Substitutions in an antibody Fv modelled against Tdi1

The target was a T6SS immunity protein Tdi1 C-terminal domain-containing protein from Pseudomonadota, possibly just one domain of it: MTTLTWSDIFIDASLLDTSGLLANWPKTMTGKMRALGCSAFGDLYFERQNGHIERLDLLEGGTHIIASDIEEFQIMMNSPEWQETNLLTEGMCLLKEKGVERGANQFYGFAPHPAFVGRIDWANAIALDANVWHSICAQILDGNE

The starting Fv, numbered sequentially along each chain, was: VH: DVQLQESGPSLVKPSQTLSLTCSVTGDRKVPPNLSWIRKFPGNRLEYMGYVGSLGKTYYNPSLKSRISITRDTSKNQYYLDLNSVTTEDTATYYCANRELEYWGQGTLVTVSA VL: DIVLTQSPATLSVTPGNSVSLSCRASQSKSIVIHWYQQKSHESPRLLIKYPDELMSGIPSRFSGSGSGTDFTLSINSVETEDFGMYFCQQEFLGRLTFGGGTKLEIK

A model of the two together, with the target as the first chain:
């Protein structure tokens, strides 16, 4: 059994160049927001001025309201079911078992991007520079309405 | 530009399954995330649900036991199935992207004995 | 679910006059409201994304305002092409709901 730590599955915003990541998404990421962190796959979690917590989806595009406030978000993050749904923890275990590792400024990405395949294919997972992965995703998804 | 077009039967009998197709045409890098919406007589709109480009679905809880939204990415087609219909399901049915920014023309479905 | 109450249900106006359409949310927490127009025999059209982003191709006489639970769509100098139904719409935690609509008609 592969054991995951919190730092394996969620990267605090203080450890990322969030301004640089956001710059890739001029059509999707508008308005004022405060970055909270990213999944290991680069999905960005952020707080709006109204207190909603939203997620930028690097695989399907767009943003989703996922919690009504930061307190609710923090409770949800401790749920294994939420972690699997949002942070892809079962796939993370597969990647660690296969020795696919990421560095501090990297996300797990996919080549080809899952939107071209119609599913996540874990055999296609690779570690990529965080900004490079966001750039690839945004070129596919930002403005794909 | 992307265009959406609903198709399917205009008349369905009570207790049957209402089945509709949304066809997507136009230039896109990837298949859209696709929503279904209906408008009842009397101009009330109801969001029914969506299916994402990776197959993830969301269904309106009021319909959850009866609704299925699926896709065939090779055909650029999306499907709505609504089981066990009653006359209360008479409506104009629309497909749209998940953000509801572009819509099909709609198709009227009447549920009548 | 969040209930959106639109008022008035019907608004009669002479072209050239200005109007305001109201959308009130059942919850006092922060709400994101979008506005749609639907003319007879047409599909709904997105006019304004919250807070006040006017969509491309929508005349500048349309504007949105409001916060909290009270939101307003304003139409400056109504034109004959503006008559039809107007809906507000919100999304919260994957649940999308529409208001009951306001019918804008010629006086």

Every structure and effect described here was computed, and none was measured by experiment.

The first step changed VH tyrosine 50 to glutamine and VH lysine 56 to tyrosine, both in CDR-H2. Tyr50 had made no steady contact, while Lys56 had sat near the target's Arg55, a like charge. Computed binding went down sharply, so the starting design remained the parent. The variant could not be placed reliably on the target. Removing a repulsion should help in principle, so the contacts did not explain this result.

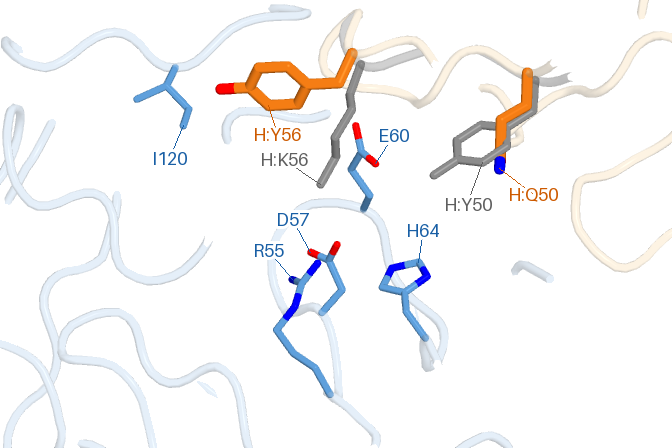
VH lysine 56 to tyrosine and tyrosine 50 to glutamine near the target's Arg55, Asp57 and Glu60, with old side chains gray, new ones orange and target residues blue. The close-ups each come from a single predicted structure, whose polar contacts are dashed; a bond that most other predictions lack is treated as absent in the text.

Next came VH asparagine 97 to glycine and VL lysine 29 to asparagine. Asn97, in CDR-H3, had hydrogen-bonded to the backbone of the target's Glu145, and Lys29, in CDR-L1, had grazed its Ser68 and Asp69. The pair was predicted to impair binding. Neither new residue kept a steady contact, and the lost hydrogen bond was a plausible cost.

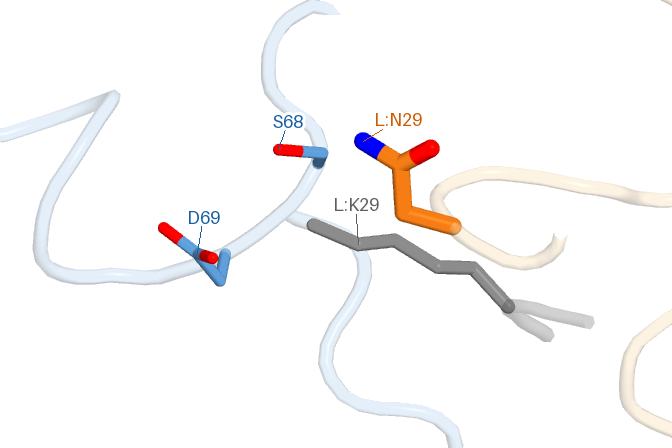
VL lysine 29 to asparagine beside the target's Ser68 and Asp69.

The third step combined VH asparagine 97 to aspartate, VH arginine 98 to tyrosine and VL lysine 29 to threonine. Alongside the Asn97 and Lys29 contacts just described, Arg98 had packed against the target's His64 and hydrogen-bonded to it. This was a much poorer predicted binder, with no dependable pose. The substitutions removed two positive charges and added a negative one, which may have suited the acidic Glu145 and Asp69 of the target badly.

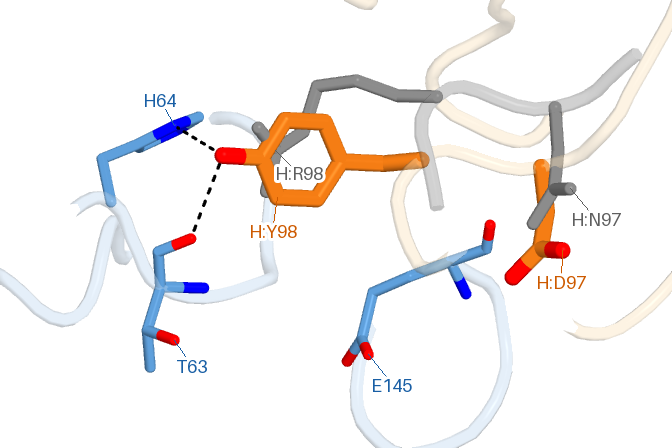
VH arginine 98 to tyrosine and asparagine 97 to aspartate near the target's Thr63, His64 and Glu145.

VH glycine 52 to arginine was then paired with VL serine 30 to leucine. Gly52 had brushed the target's Glu60. Ser30 had rested on the target's Asn50, hydrogen-bonding to that residue's backbone and, through its own backbone, to His52. The modelled interaction got far weaker, and the binding position became uncertain. Both replacements were much larger, so crowding was one possible cause.

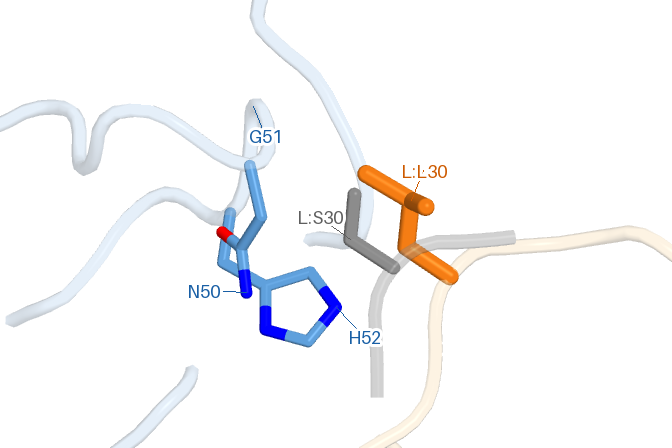
VL serine 30 to leucine beside the target's Asn50, Gly51 and His52.

The fifth step made VH lysine 29 to leucine, in CDR-H1, and VL leucine 93 to lysine, in CDR-L3. Lys29 had hydrogen-bonded to the backbone of the target's Gln139 and lain against Ile140, while Leu93 had packed on the target's Ile65 and Ile66. The variant was predicted to bind better and became the parent. Leu29 touched the target only lightly, but Lys93 still packed on Ile66 and added a salt bridge to Glu72. Lysine's hydrocarbon stem and charged tip probably suited this mixed surface, although the two substitutions could not be credited separately.

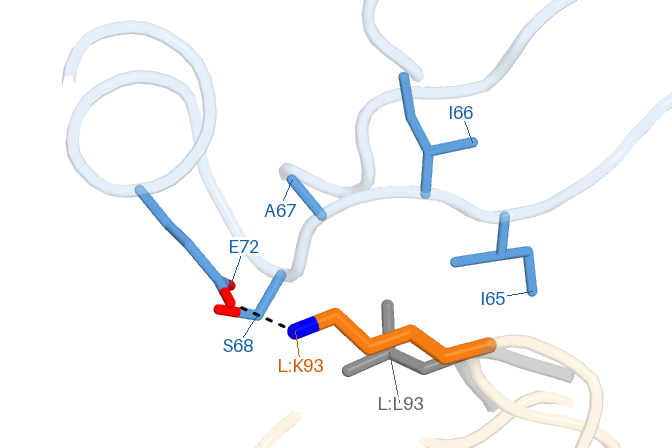
VL leucine 93 to lysine with the target's Ile65, Ile66 and Glu72.

On this parent, the next step tried VH arginine 28 to serine, VH arginine 98 to asparagine and VL serine 30 to valine. Arg28 had only skimmed the target's Asn144. Arg98 had packed on its His64 and hydrogen-bonded to His64 and the Thr63 backbone, and Ser30 had made a backbone hydrogen bond to its His52. Computed binding fell steeply. Ser28 gained a hydrogen bond to Asn144, and Val30 kept the backbone bond and packed on His52, though VL Phe92 lost its contact there. Asn98 hardly reached His64, making the loss of arginine a likely contributor.

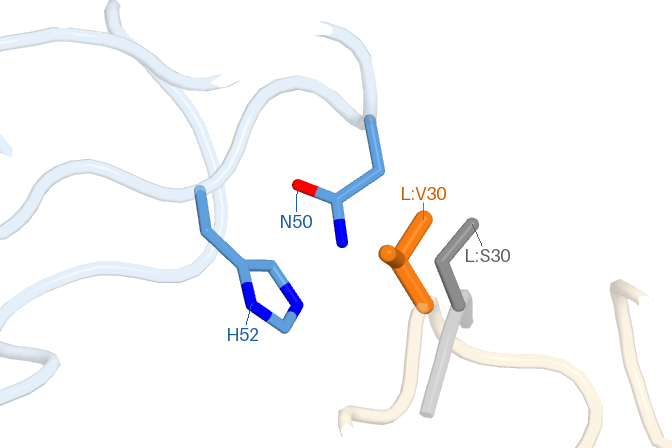
VL serine 30 to valine next to the target's Asn50 and His52.

Two CDR-H1 substitutions followed, VH valine 30 to asparagine and VH asparagine 33 to lysine. Val30 had nestled against the target's Ala115, Phe116 and Ile140, and Asn33 had hydrogen-bonded to the backbone of its Glu60. The design was predicted to bind far worse, and no trustworthy pose emerged. A polar amide would be a poor match for valine's hydrophobic patch, so the result said little about lysine alone.

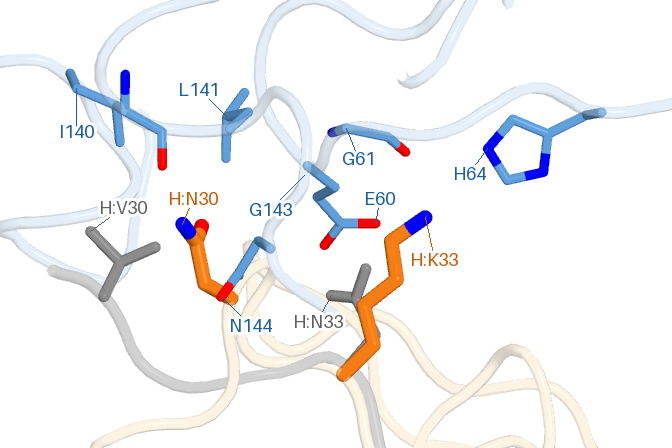
VH valine 30 to asparagine and asparagine 33 to lysine, overlaid on the parent's pose near the target's Glu60, Gly61 and Ile140.

The eighth step changed VH proline 32 to glutamine and VL serine 30 to glycine. Pro32 had no lasting contact, and Ser30 had its backbone bond to the target's His52. The modelled interaction got weaker. Gln32 found no partner, Gly30 only grazed His52 and Ser68, and VH Leu54 came away from the target's Arg119. Removing a proline and adding a glycine may have loosened both loops.

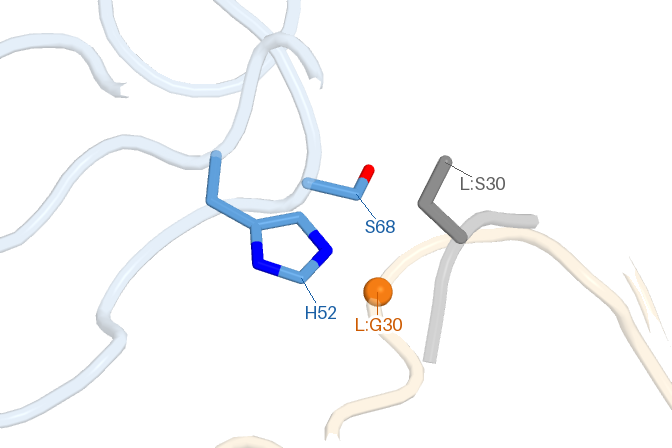
VL serine 30 to glycine near the target's His52 and Ser68, with the parent overlaid on the new pose.

Then came VH valine 30 to phenylalanine, VH proline 31 to valine and VL lysine 93 to tyrosine. Val30 had occupied the target's hydrophobic patch, Pro31 had just reached its Ala115, and Lys93 had engaged its Ile66 and Glu72. Together they were predicted to impair binding severely. Phe30 lay against Leu141, Gly143 and Asn144 instead, while Val31 took over Ala115 and Ile140, suggesting that the ring did not fit the original site. Tyr93 held Ile66 through packing and a hydrogen bond but gave up the salt bridge.

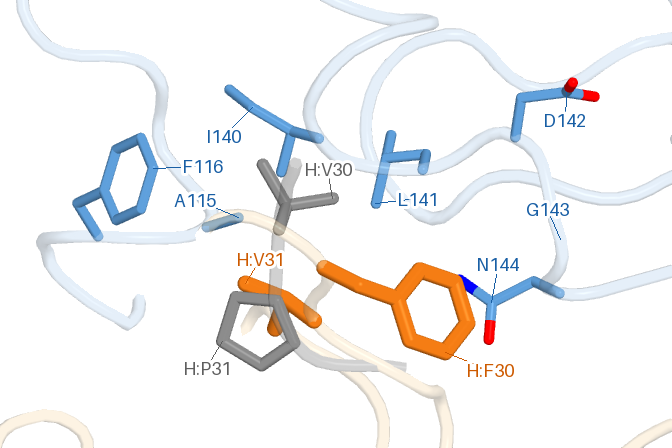
VH valine 30 to phenylalanine and proline 31 to valine near the target's Ala115, Phe116 and Ile140, with the parent overlaid on the new pose.

The tenth step paired VH valine 30 to leucine with VH asparagine 33 to serine, again altering the contacts with the target's hydrophobic patch and Glu60 backbone. Computed binding went down a long way, and the pose was unreliable. Leucine is hydrophobic too, so valine's compact shape may have mattered, though serine could have shared the blame.

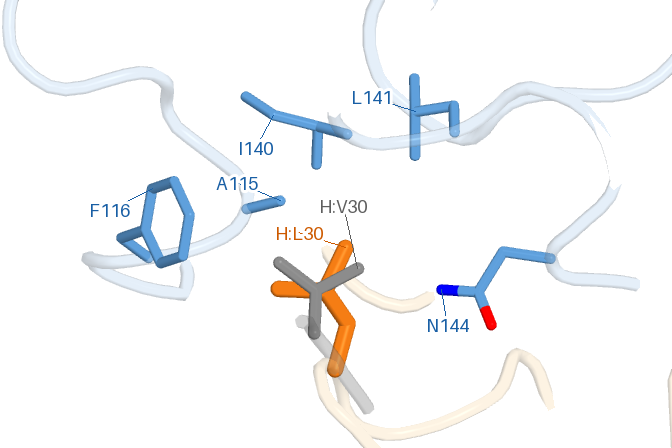
VH valine 30 to leucine beside the target's Ala115, Phe116 and Ile140.

VH asparagine 33 to serine was next combined with VH glycine 52 to alanine. Both old residues had met the target's Glu60, Asn33 through a hydrogen bond and Gly52 only faintly. The result was a poorer predicted binder. Ser33 bonded to Glu145 instead, and Ala52 added no real contact. VH Leu54 and Arg71 also lost their contacts with the target's Arg119 and Gly118, so the Fv may have sat less snugly there.

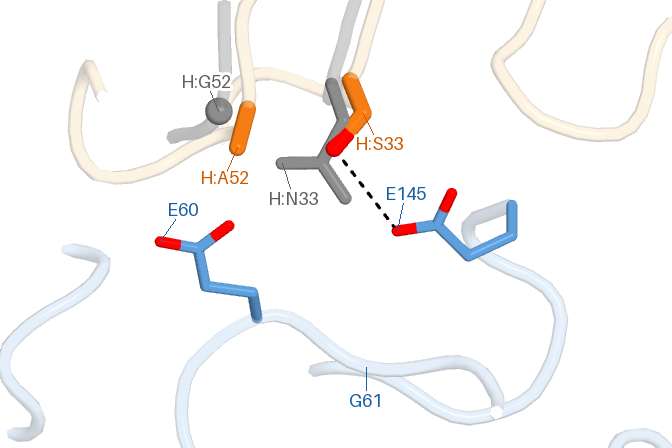
VH asparagine 33 to serine and glycine 52 to alanine with the target's Glu60, Gly61 and Glu145.

The twelfth step made VH glutamate 99 to asparagine, in CDR-H3, and VL glycine 94 to tyrosine, in CDR-L3. Glu99 had made glancing contact with the target's Gly62, and Gly94 had no steady partner. Computed binding went up, and both substitutions were carried forward. Asn99 packed on Glu145 and hydrogen-bonded to it, while Tyr94 lay against His64 and hydrogen-bonded to Arg55. VH Glu101 also no longer sat close to Glu145. The gain probably reflected some mix of less charge repulsion and a ring that filled unused space.

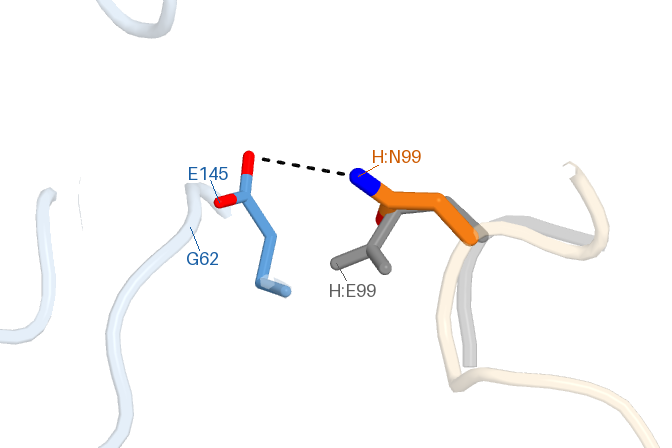
VH glutamate 99 to asparagine near the target's Gly62 and Glu145.

The next substitutions were VH glycine 52 to aspartate, VL serine 30 to lysine and VL glutamate 91 to tyrosine. Gly52 had bordered the target's Glu60, Ser30 had bonded to its His52, and Glu91 had hydrogen-bonded to its His64. The modelled interaction became much weaker. Tyr91 kept a bond to His64, and Lys30 engaged Asn50 instead of His52. Asp52 pressed a negative charge against Glu60, and the backbones of VH Ser53 and Leu54 lost their hydrogen bonds to it. That disruption probably outweighed the new bonds formed nearby.

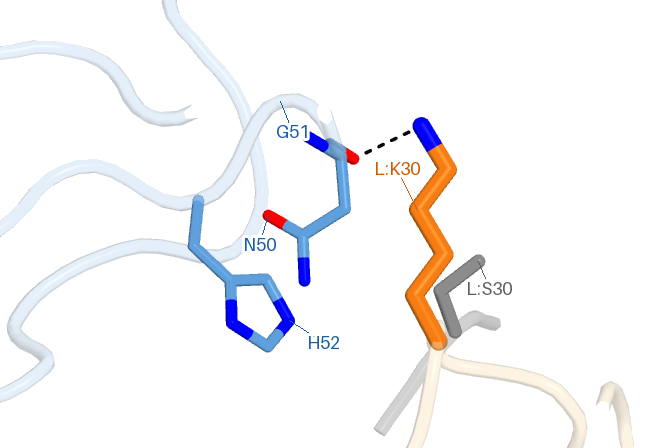
VL serine 30 to lysine beside the target's Asn50, Gly51 and His52.

Another step combined VH arginine 28 to phenylalanine, VH asparagine 33 to lysine and VH serine 53 to leucine. In this parent, Arg28 had packed on the target's Asn144 and bonded to its backbone, while Asn33 and the Ser53 backbone had each bonded to the target's Glu60. The trio was predicted to improve binding and gave the new parent. Phe28 made no steady contact. Lys33 hydrogen-bonded to the backbones of Glu60 and Gly61 and formed a salt bridge with Glu145. Leu53 kept the backbone bond and added packing on Glu60 and Ala115. These contacts plausibly drove the gain, and suggested that Lys33 had been let down earlier by the accompanying loss of VH Val30 or by a different parent.

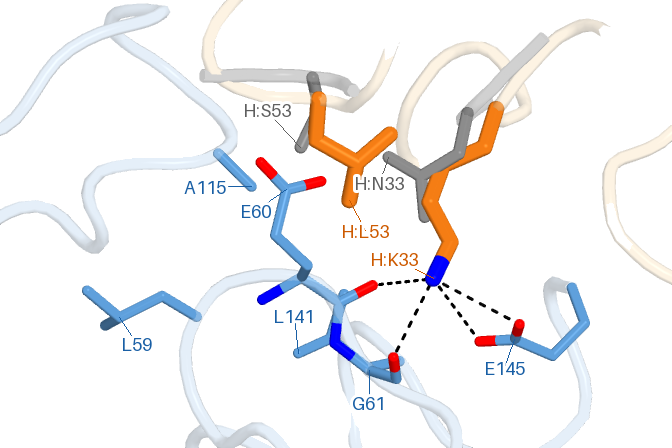
VH serine 53 to leucine and asparagine 33 to lysine with the target's Glu60, Gly61, Ala115 and Glu145.

VH asparagine 99 to tyrosine was then tried with VL glutamate 91 to aspartate. Asn99 had rested on the target's Glu145, and Glu91 had hydrogen-bonded to its His64. This variant was predicted to bind worse. Asp91 lost that bond, probably because it was too short. Tyr99 packed on Glu145 and bonded to it, but VH Asn97 and Arg98 each lost a contact there, and VH Val30 left the target's Ile140.

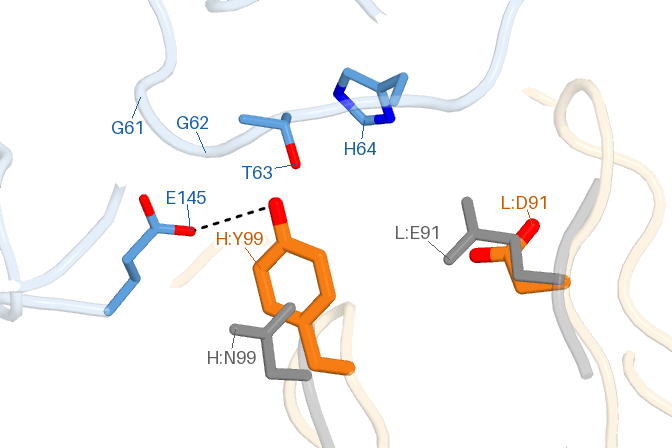
VH asparagine 99 to tyrosine and VL glutamate 91 to aspartate near the target's His64 and Glu145.

The best design overall carried Phe28, Leu29, Lys33, Leu53 and Asn99 in VH, and Lys93 and Tyr94 in VL. It had a confidently modelled interface and was a far better predicted binder than the start: VH: DVQLQESGPSLVKPSQTLSLTCSVTGDFLVPPKLSWIRKFPGNRLEYMGYVGLLGKTYYNPSLKSRISITRDTSKNQYYLDLNSVTTEDTATYYCANRNLEYWGQGTLVTVSA VL: DIVLTQSPATLSVTPGNSVSLSCRASQSKSIVIHWYQQKSHESPRLLIKYPDELMSGIPSRFSGSGSGTDFTLSINSVETEDFGMYFCQQEFKYRLTFGGGTKLEIK

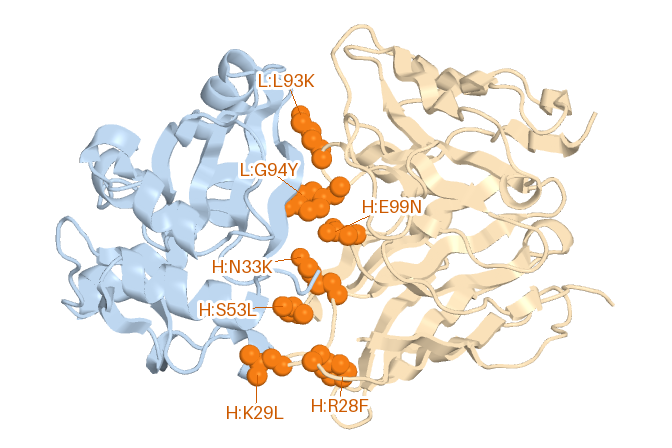
The final complex, with the target pale blue, the binder pale orange and side chains that differ from the start as orange spheres.

Because substitutions always came in groups, the preferences at single positions remained inferences. On the target's Ala115, Phe116 and Ile140, the predictions favored compact valine at VH 30, with leucine beside it at 29. Around the target's Glu60 they favored glycine at VH 52 and leucines at 53 and 54, which supplied both packing and backbone hydrogen bonds. The target's Glu145 was best met by positive or neutral polar partners, namely lysine at VH 33 and asparagines at 97 and 99.

At the target's His64, the predictions favored long hydrogen-bonding side chains, VH Arg98 and VL Glu91, plus the ring of VL Tyr94, which also reached Arg55. VL Phe92 covered the target's Ile65, VL Lys93 spanned its Ile66 and Glu72, and VL Ser30 held its His52. The predictions argued against adding acidic residues near Glu60 or Glu145, shortening the side chains that reached His64, and replacing VH Val30, VH Gly52 or VL Ser30.